# Nanobody design against a bacterial MPN domain-containing protein

The target was a bacterial MPN domain-containing protein, possibly one domain of a longer chain. Its site combined loops with parts of strands and helices, presenting nonpolar side chains, exposed backbone and several charged residues.

Target sequence: MSKYRKYPLEILKVSESIHGIPMSSPEKVYEYMKTEALADREIFWVLHINNKNKIVKKEMTAMGTVNSCAVVPGIVLRSVVANGVPCIVTVHNHPSGDPAPSQEDRNLWRSLSEGCKLLGITLVDNIIIGTSSYYSETESRERR

Starting nanobody (VHH): EVQLVESGGGLVQAGGSLRLSCVASGITVSINTMAWYRQPPGNERDWVATIARNVLLYADSVKGRFTVSRDNAKNTLYLQMNSLEPEDTATYYCWDRNNDIWGQGTLVTVSS

This is the structural model for those sequences.
Amino acid sequence: MSKYRKYPLEILKVSESIHGIPMSSPEKVYEYMKTEALADREIFWVLHINNKNKIVKKEMTAMGTVNSCAVVPGIVLRSVVANGVPCIVTVHNHPSGDPAPSQEDRNLWRSLSEGCKLLGITLVDNIIIGTSSYYSETESRERR
Amino acid sequence: EVQLVESGGGLVQAGGSLRLSCVASGITVSINTMAWYRQPPGNERDWVATIARNVLLYADSVKGRFTVSRDNAKNTLYLQMNSLEPEDTATYYCWDRNNDIWGQGTLVTVSS
Repeated sequence: MSKYRKYPLEILKVSESIHGIPMSSPEKVYEYMKTEALADREIFWVLHINNKNKIVKKEMTAMGTVNSCAVVPGIVLRSVVANGVPCIVTVHNHPSGDPAPSQEDRNLWRSLSEGCKLLGITLVDNIIIGTSSYYSETESRERR
Repeated sequence: EVQLVESGGGLVQAGGSLRLSCVASGITVSINTMAWYRQPPGNERDWVATIARNVLLYADSVKGRFTVSRDNAKNTLYLQMNSLEPEDTATYYCWDRNNDIWGQGTLVTVSS
């Protein structure tokens, strides 16, 4: 499968530095991820959370080309199952700096939520990081 | 059918404590993602805390003062509220994310 070969270097140092970091709030996730908002392209990450509520893996699952970031839900969930964690959080940036979710973001989150439900994986939150702020689906009053 | 019934609200002095309960029927609290929200008078509903499997999340405004928990034998979600401040005055709602069902709410008033 060659769709990820253009980006062979995962940020393994970030994964090592977040080992044991408690998943306690959306703001904590933003603080750990906010430098990633500086990317000139849309990047999608999945944080893997173990049964002791610790972030144990940060996985970059998509990077935008030209005008978009394509997330493959099957690849996301396959990796989560393979790693055997009970919980995840998704994070992506908007290069514009505006963390407001698009309809496409909401559609993806819905698809991921349904897949997580089927596989017994808890999707804890979906977070968009912007230049100086973030959006958390958990914190949003629009979640109706 | 799913029902959520909140209780335990009331009038309390600043610095005091209350424990809210949300009794569930038609679901299993230990399996579902459950949350507390609050609506201050004249304002929009704000997120307070979530319990998702083993993950506990708290809004920054309540972190260290509030604790979400559950009693699986009673199928009940709890919110322990300590060191209450007037800004905590709100109607508190229990929410089942899996079914998108809300309780009717319980009013907490914190006087100075």

All structures and binding effects described here were computed, and none was measured. Residues are numbered sequentially along each chain, without an antibody numbering scheme.

In the starting model, the binder's CDR2 lay against target M23, S24, N53, P86, C87, T122 and V124. CDR3 reached the backbone of target L123 and V124, while the framework met target P26, T138, E139 and R141. Each variant was made from the best design so far, called the working design, and compared with it.

## CDR3 and the target loop around V124

According to the prediction, the variant with L56M and R97F bound the target about as well as the starting design. In CDR2, residue 56 only grazed the target before and after. In CDR3, R97 had hydrogen-bonded to the backbone of target L123 and V124, whereas F97 rested against target L123, D125, E137 and T138. Binder I31 and T33 gained hydrogen bonds to the same loop, and binder L57 lost contact with target V124. The gains and losses may have cancelled, and neither change was kept.

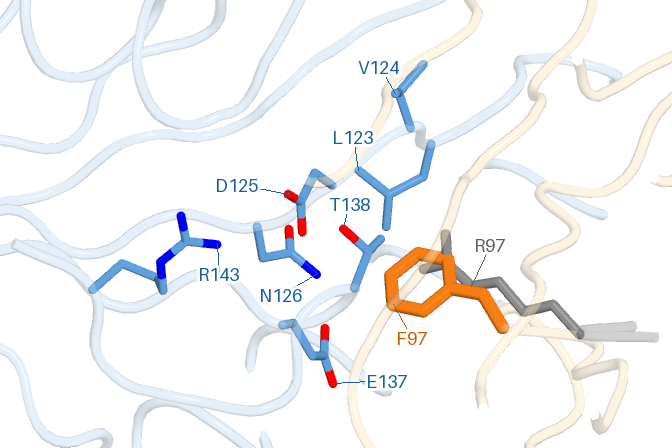
R97F near target L123, D125, E137 and T138, with the old side chain in gray, the new one in orange and target residues in blue. Throughout, dashed lines are the polar contacts of just the one model drawn; a bond that most other predictions lack is treated as absent in the text.

Introduced into the working design, R97K produced essentially no net change in predicted binding. Lysine reproduced arginine's hydrogen bonds to the backbone of target L123 and V124, suggesting that either long donor could serve. R97 was retained.

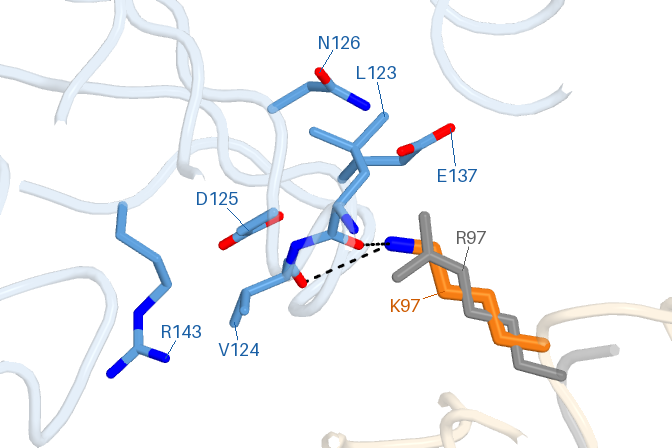
R97K beside target L123, V124 and D125.

Our model estimated that W95L, in CDR3, boosted binding. Neither side chain made a stable contact with the target, so direct contacts did not explain the gain. Binder Y37 newly lay against target R141, perhaps because the smaller leucine let the framework settle differently. W95L entered the working design.

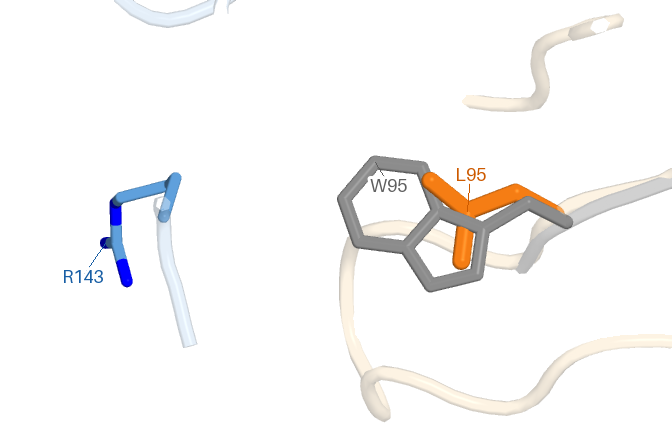
W95L with target R143.

## CDR2 and the surface around target N51, C87 and T122

The prediction for R53A placed it far below the working design. Binder R53 had hydrogen-bonded to target T122 and the backbone of P86 and G120, while lying along P86, C87 and T122. With alanine, the binder could not be placed reliably. A methyl group probably offered too little to this partly polar patch, and the change was dropped.

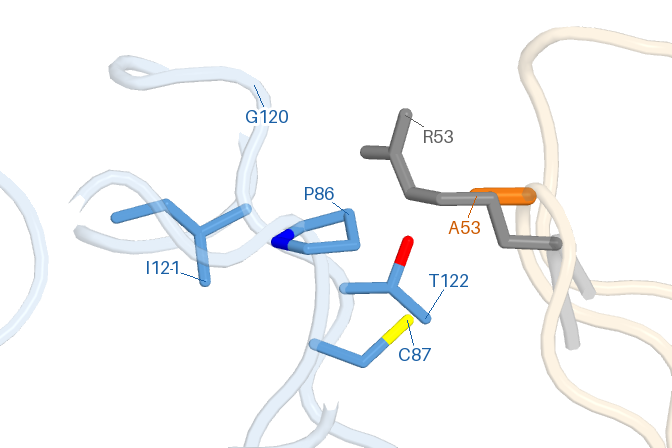
R53A near target P86, C87, G120 and T122.

The form carrying T50V, N54L and L57G was predicted to grip the target far less tightly. Binder T50 had only brushed target T138, but N54 had hydrogen-bonded to the backbone of target N50 and N51, and L57 had covered target M23, S24 and V124. The variant had no dependable binding arrangement and was discarded. Removing the side chain at 57 was a plausible cause, although the three changes could not be separated.

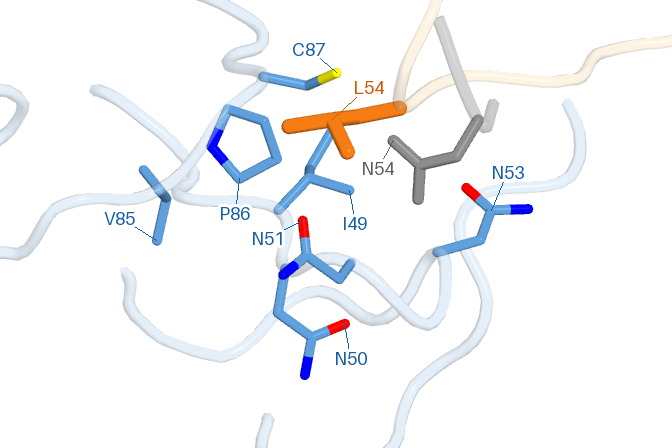
N54L near target N50, N51 and N53, with the variant laid onto the earlier design's pose.

According to the prediction, the A52S variant bound far worse than the working design. Binder A52 had sat in light contact with target C87, T122 and V124, and serine left the binder's position uncertain. The added hydroxyl may have lacked room or a hydrogen-bond partner there. Alanine stayed.

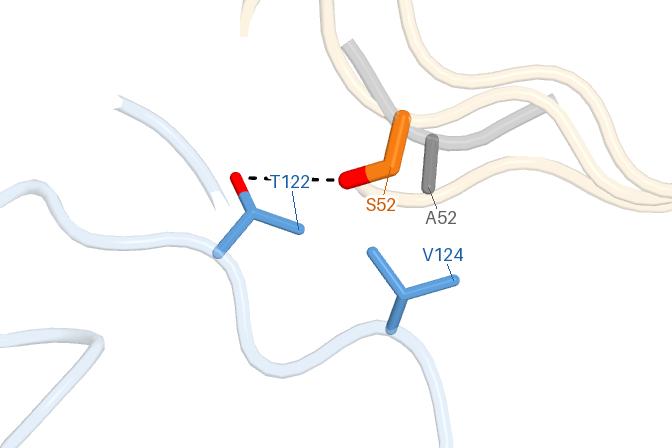
A52S beside target T122 and V124.

Introduced alone, N54E produced a large loss in predicted binding and was not kept. Asparagine had touched target N51 and bonded to the backbone of N50 and N51, whereas glutamate gave no reliable complex. One possible reason was that a carboxylate, costly to remove from water, was poorly suited to a place near backbone carbonyls.

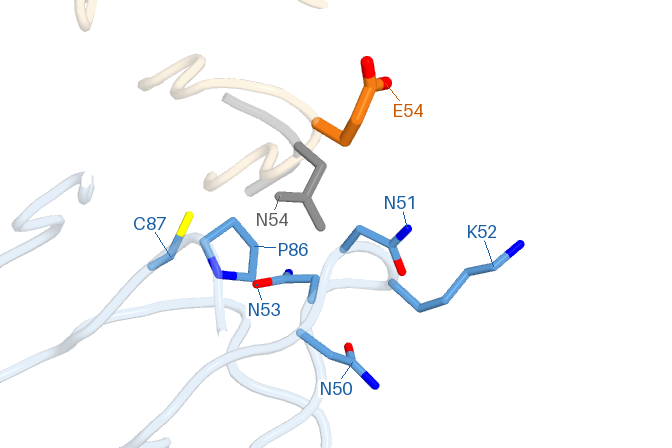
N54E near target N50, N51, K52 and N53.

Our model estimated that N54D sharply diminished binding. Aspartate is nearly the same shape as the asparagine that had bonded to target N50 and N51, yet no clear binding mode emerged. This pointed to negative charge, more than length, as the problem with both acidic residues. The working design kept N54.

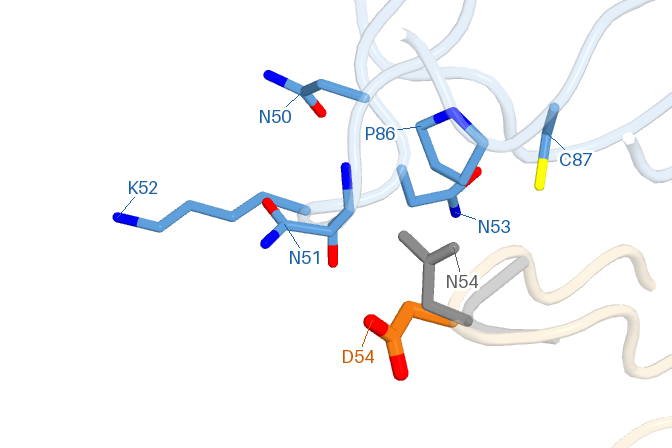
N54D near target N50, N51, K52 and N53.

The calculation for T50I with N54P put the pair far below the working design. The changes replaced a side chain skimming target T138 and the amide bonded to target N50 and N51, and the resulting complex was poorly defined. Proline may have distorted CDR2, or isoleucine may have crowded its surroundings. Neither was carried forward.

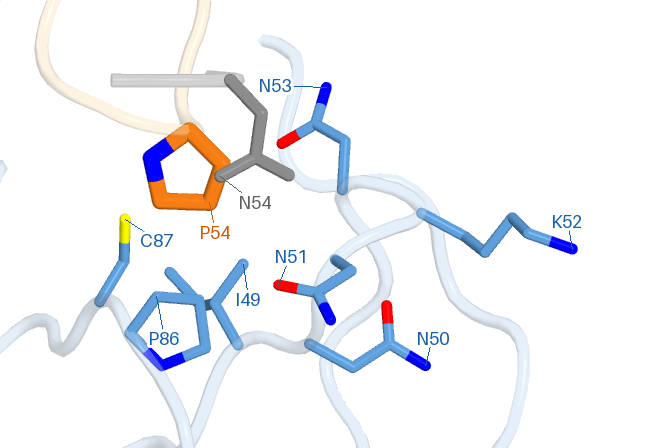
N54P near target N50, N51 and P86, with the variant laid onto the earlier design's pose.

## CDR2 and the patch between target M23 and V124

The L57F form of the binder was expected to hold the target less tightly. Leucine had contacted target M23, S24 and V124, while phenylalanine met P26, V124, D125, T138 and E139, with the binder in a different pose. The rigid ring apparently could not fit the original arrangement, and it was rejected.

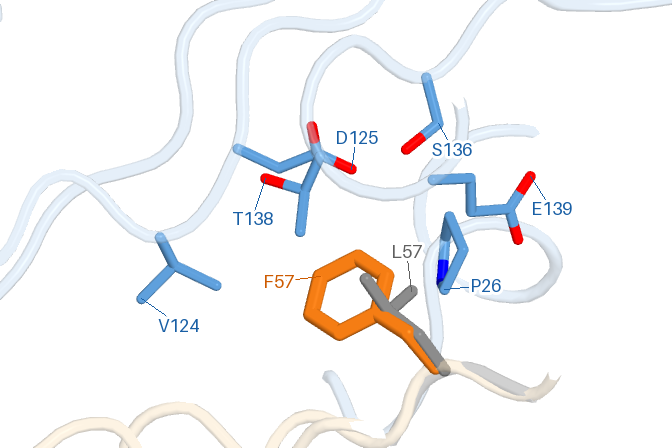
L57F among target P26, V124, D125, T138 and E139, with the old binder laid onto the new pose.

According to the prediction, the L57M variant bound better than the working design. Methionine kept leucine's contacts with target M23, S24 and V124 and extended to S25 and T138. Binder R97 also came to rest against target R141. The flexible, unbranched side chain probably followed this surface more closely, and L57M was adopted.

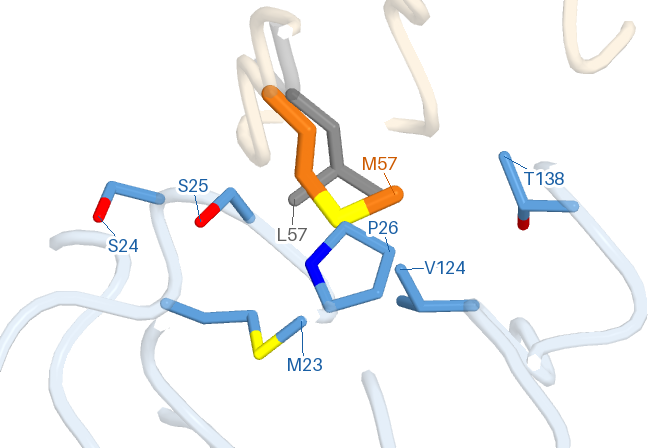
L57M among target M23, S24, S25, V124 and T138.

## The CDR2 tip and the other loops

Introduced together, V29I, R53S and N98D produced a gain in predicted binding. In CDR1, residue 29 had no lasting target contact in either form. S53 gave up arginine's hydrogen bonds and simply leaned on target T122, while D98 in CDR3 newly contacted target K117 and bonded to it through its own backbone.

Elsewhere, binder A52 settled against target V124, binder N54 lost its bond to target N51, and binder R97 no longer packed against target R141. An acidic residue near K117 may have helped, and arginine at 53 was evidently replaceable in this setting, but no single change could be credited. All three were kept.

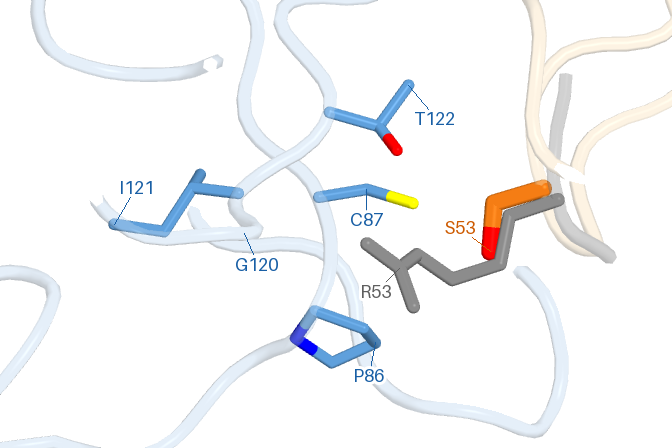
R53S near target P86, C87, G120 and T122.

Our model estimated that S53N with V54 in place of asparagine (N54V) strengthened binding. Binder N53 kept serine's contact with target T122, added a hydrogen bond to it and reached C87. V54 lost the bond to the target N50 backbone but fitted against target N51 and N53, and binder V55 gained contact with target I49. Closer packing across the tip seemingly outweighed both the lost bond and a new approach of binder K63 to the similarly charged target K28. Both changes joined the working design, their separate shares unknown.

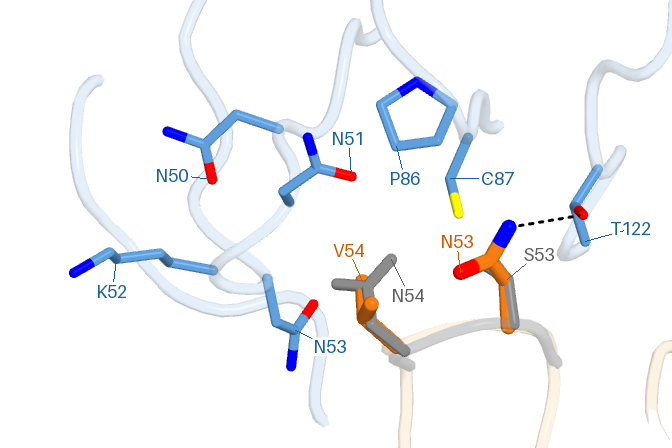
S53N and N54V beside target N51, N53, C87 and T122.

## Binder position 57 and the target loop around S24

The prediction for M57A placed it far below the working design. Methionine had spanned target M23, S24, S25, V124 and T138, and with alanine no trustworthy placement was found. A methyl group was presumably too short to bridge those surfaces, so M57 stayed.

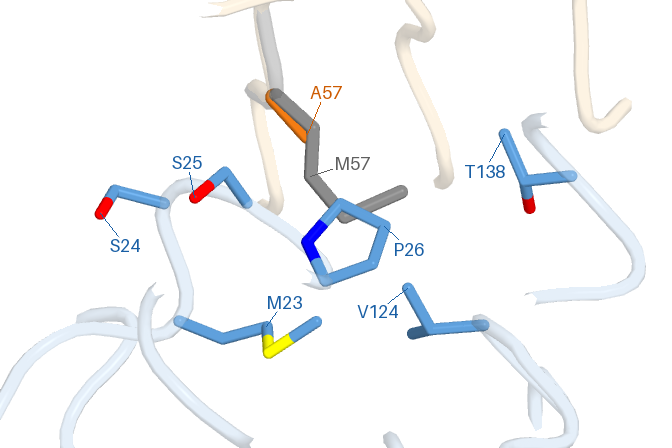
M57A near target M23, S24, V124 and T138, with the variant laid onto the earlier design's pose.

The M57T form was predicted to grip the target much less tightly. In place of methionine's broad contact, threonine only skimmed target S24 and E142, and the binder shifted. Binder W47 and T50 picked up target E142, but Y37 lost its hold on target T138 and R141, and W47 left target P26. A short polar side chain seemed unable to keep the binder seated, and the change was dropped.

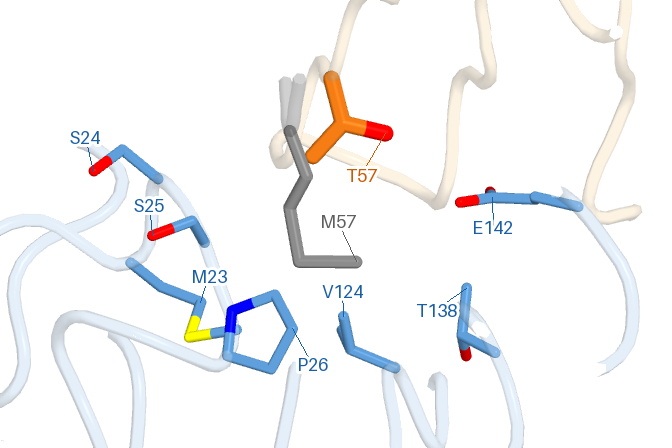
M57T near target S24, V124, T138 and E142.

According to the prediction, the M57I variant bound far worse than the working design. Isoleucine touched target M23 and P26 but lost S24, S25, V124 and T138. Binder A52 and Y37 also lost their packing against target V124 and R141, respectively. Being nonpolar was apparently insufficient, and branching next to the backbone may have given the wrong shape. Methionine was retained.

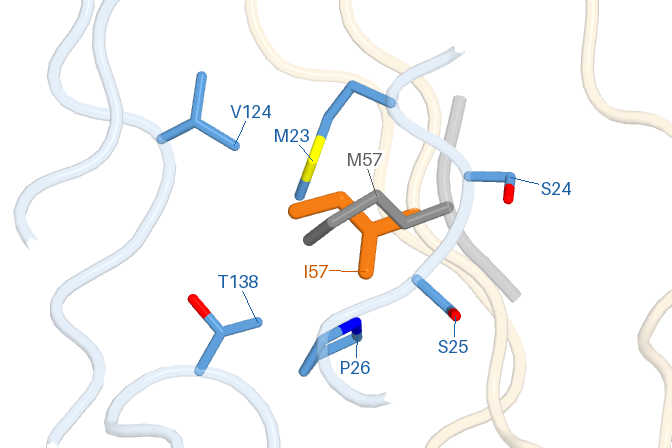
M57I near target M23, P26, V124 and T138.

## The CDR2 tip and target P86

Introduced into the working design, N53K and V54H produced a loss in predicted binding. K53 still lay against target C87 and T122 but exchanged the hydrogen bond to T122 for bonds to the backbone of P86 and G120. H54 kept valine's contacts and added target P86 and a bond to the N50 backbone, while binder V55 lost target I49. The larger polar side chains may have cost more in fit and desolvation than their new bonds returned. Neither was kept.

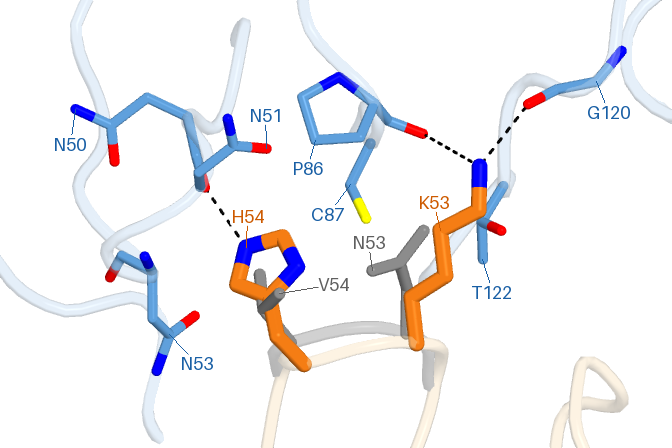
N53K and V54H near target N50, N51, P86, G120 and T122.

## The whole interface

The best design carried V29I, R53N, N54V, L57M, W95L and N98D relative to the start. It was predicted to bind far better than the starting nanobody, and its interface was modelled with confidence.

Final sequence: EVQLVESGGGLVQAGGSLRLSCVASGITISINTMAWYRQPPGNERDWVATIANVVLMYADSVKGRFTVSRDNAKNTLYLQMNSLEPEDTATYYCLDRDNDIWGQGTLVTVSS

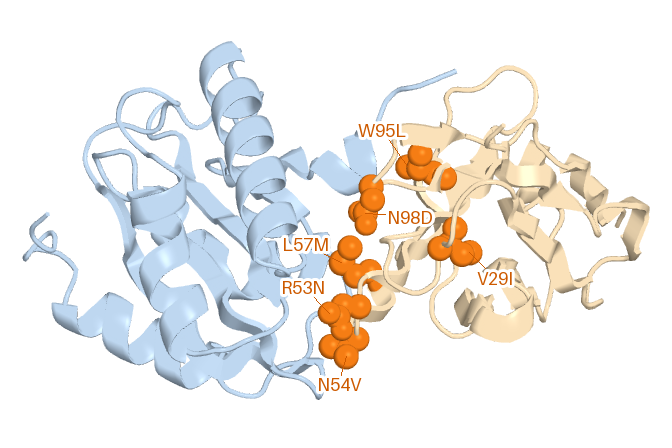
The final complex, with the target in pale blue, the binder in pale orange and side chains that differ from the start as orange spheres.

## What the target favored

The predictions favored an interface carried by CDR2. Binder position 57 did best with long, flexible methionine bridging the target's M23 to S25 loop, V124 and T138. Leucine was serviceable, phenylalanine was worse, and alanine, threonine and isoleucine were far worse. At the tip, the preferred combination was a small A52 against target V124, a neutral polar N53 bonded to target T122, and a compact V54 against target N51 and N53. The predictions argued against serine at 52, alanine at 53, negative charge at 54, and the lysine and histidine pair at 53 and 54.

Around this core, the favored model paired the backbone of binder Y58 with target S24 and set framework Y37, W47 and W102 against the target stretch from T138 to R143. In CDR3, leucine was preferred to tryptophan at 95 and in the final model touched target R141, which also formed a salt bridge with binder D100. Position 97 appeared more tolerant, accepting arginine, lysine or, alongside L56M, phenylalanine. Overall, the predictions favored side chains that matched the shape of the surface under CDR2, even where bulkier ones offered more hydrogen bonds.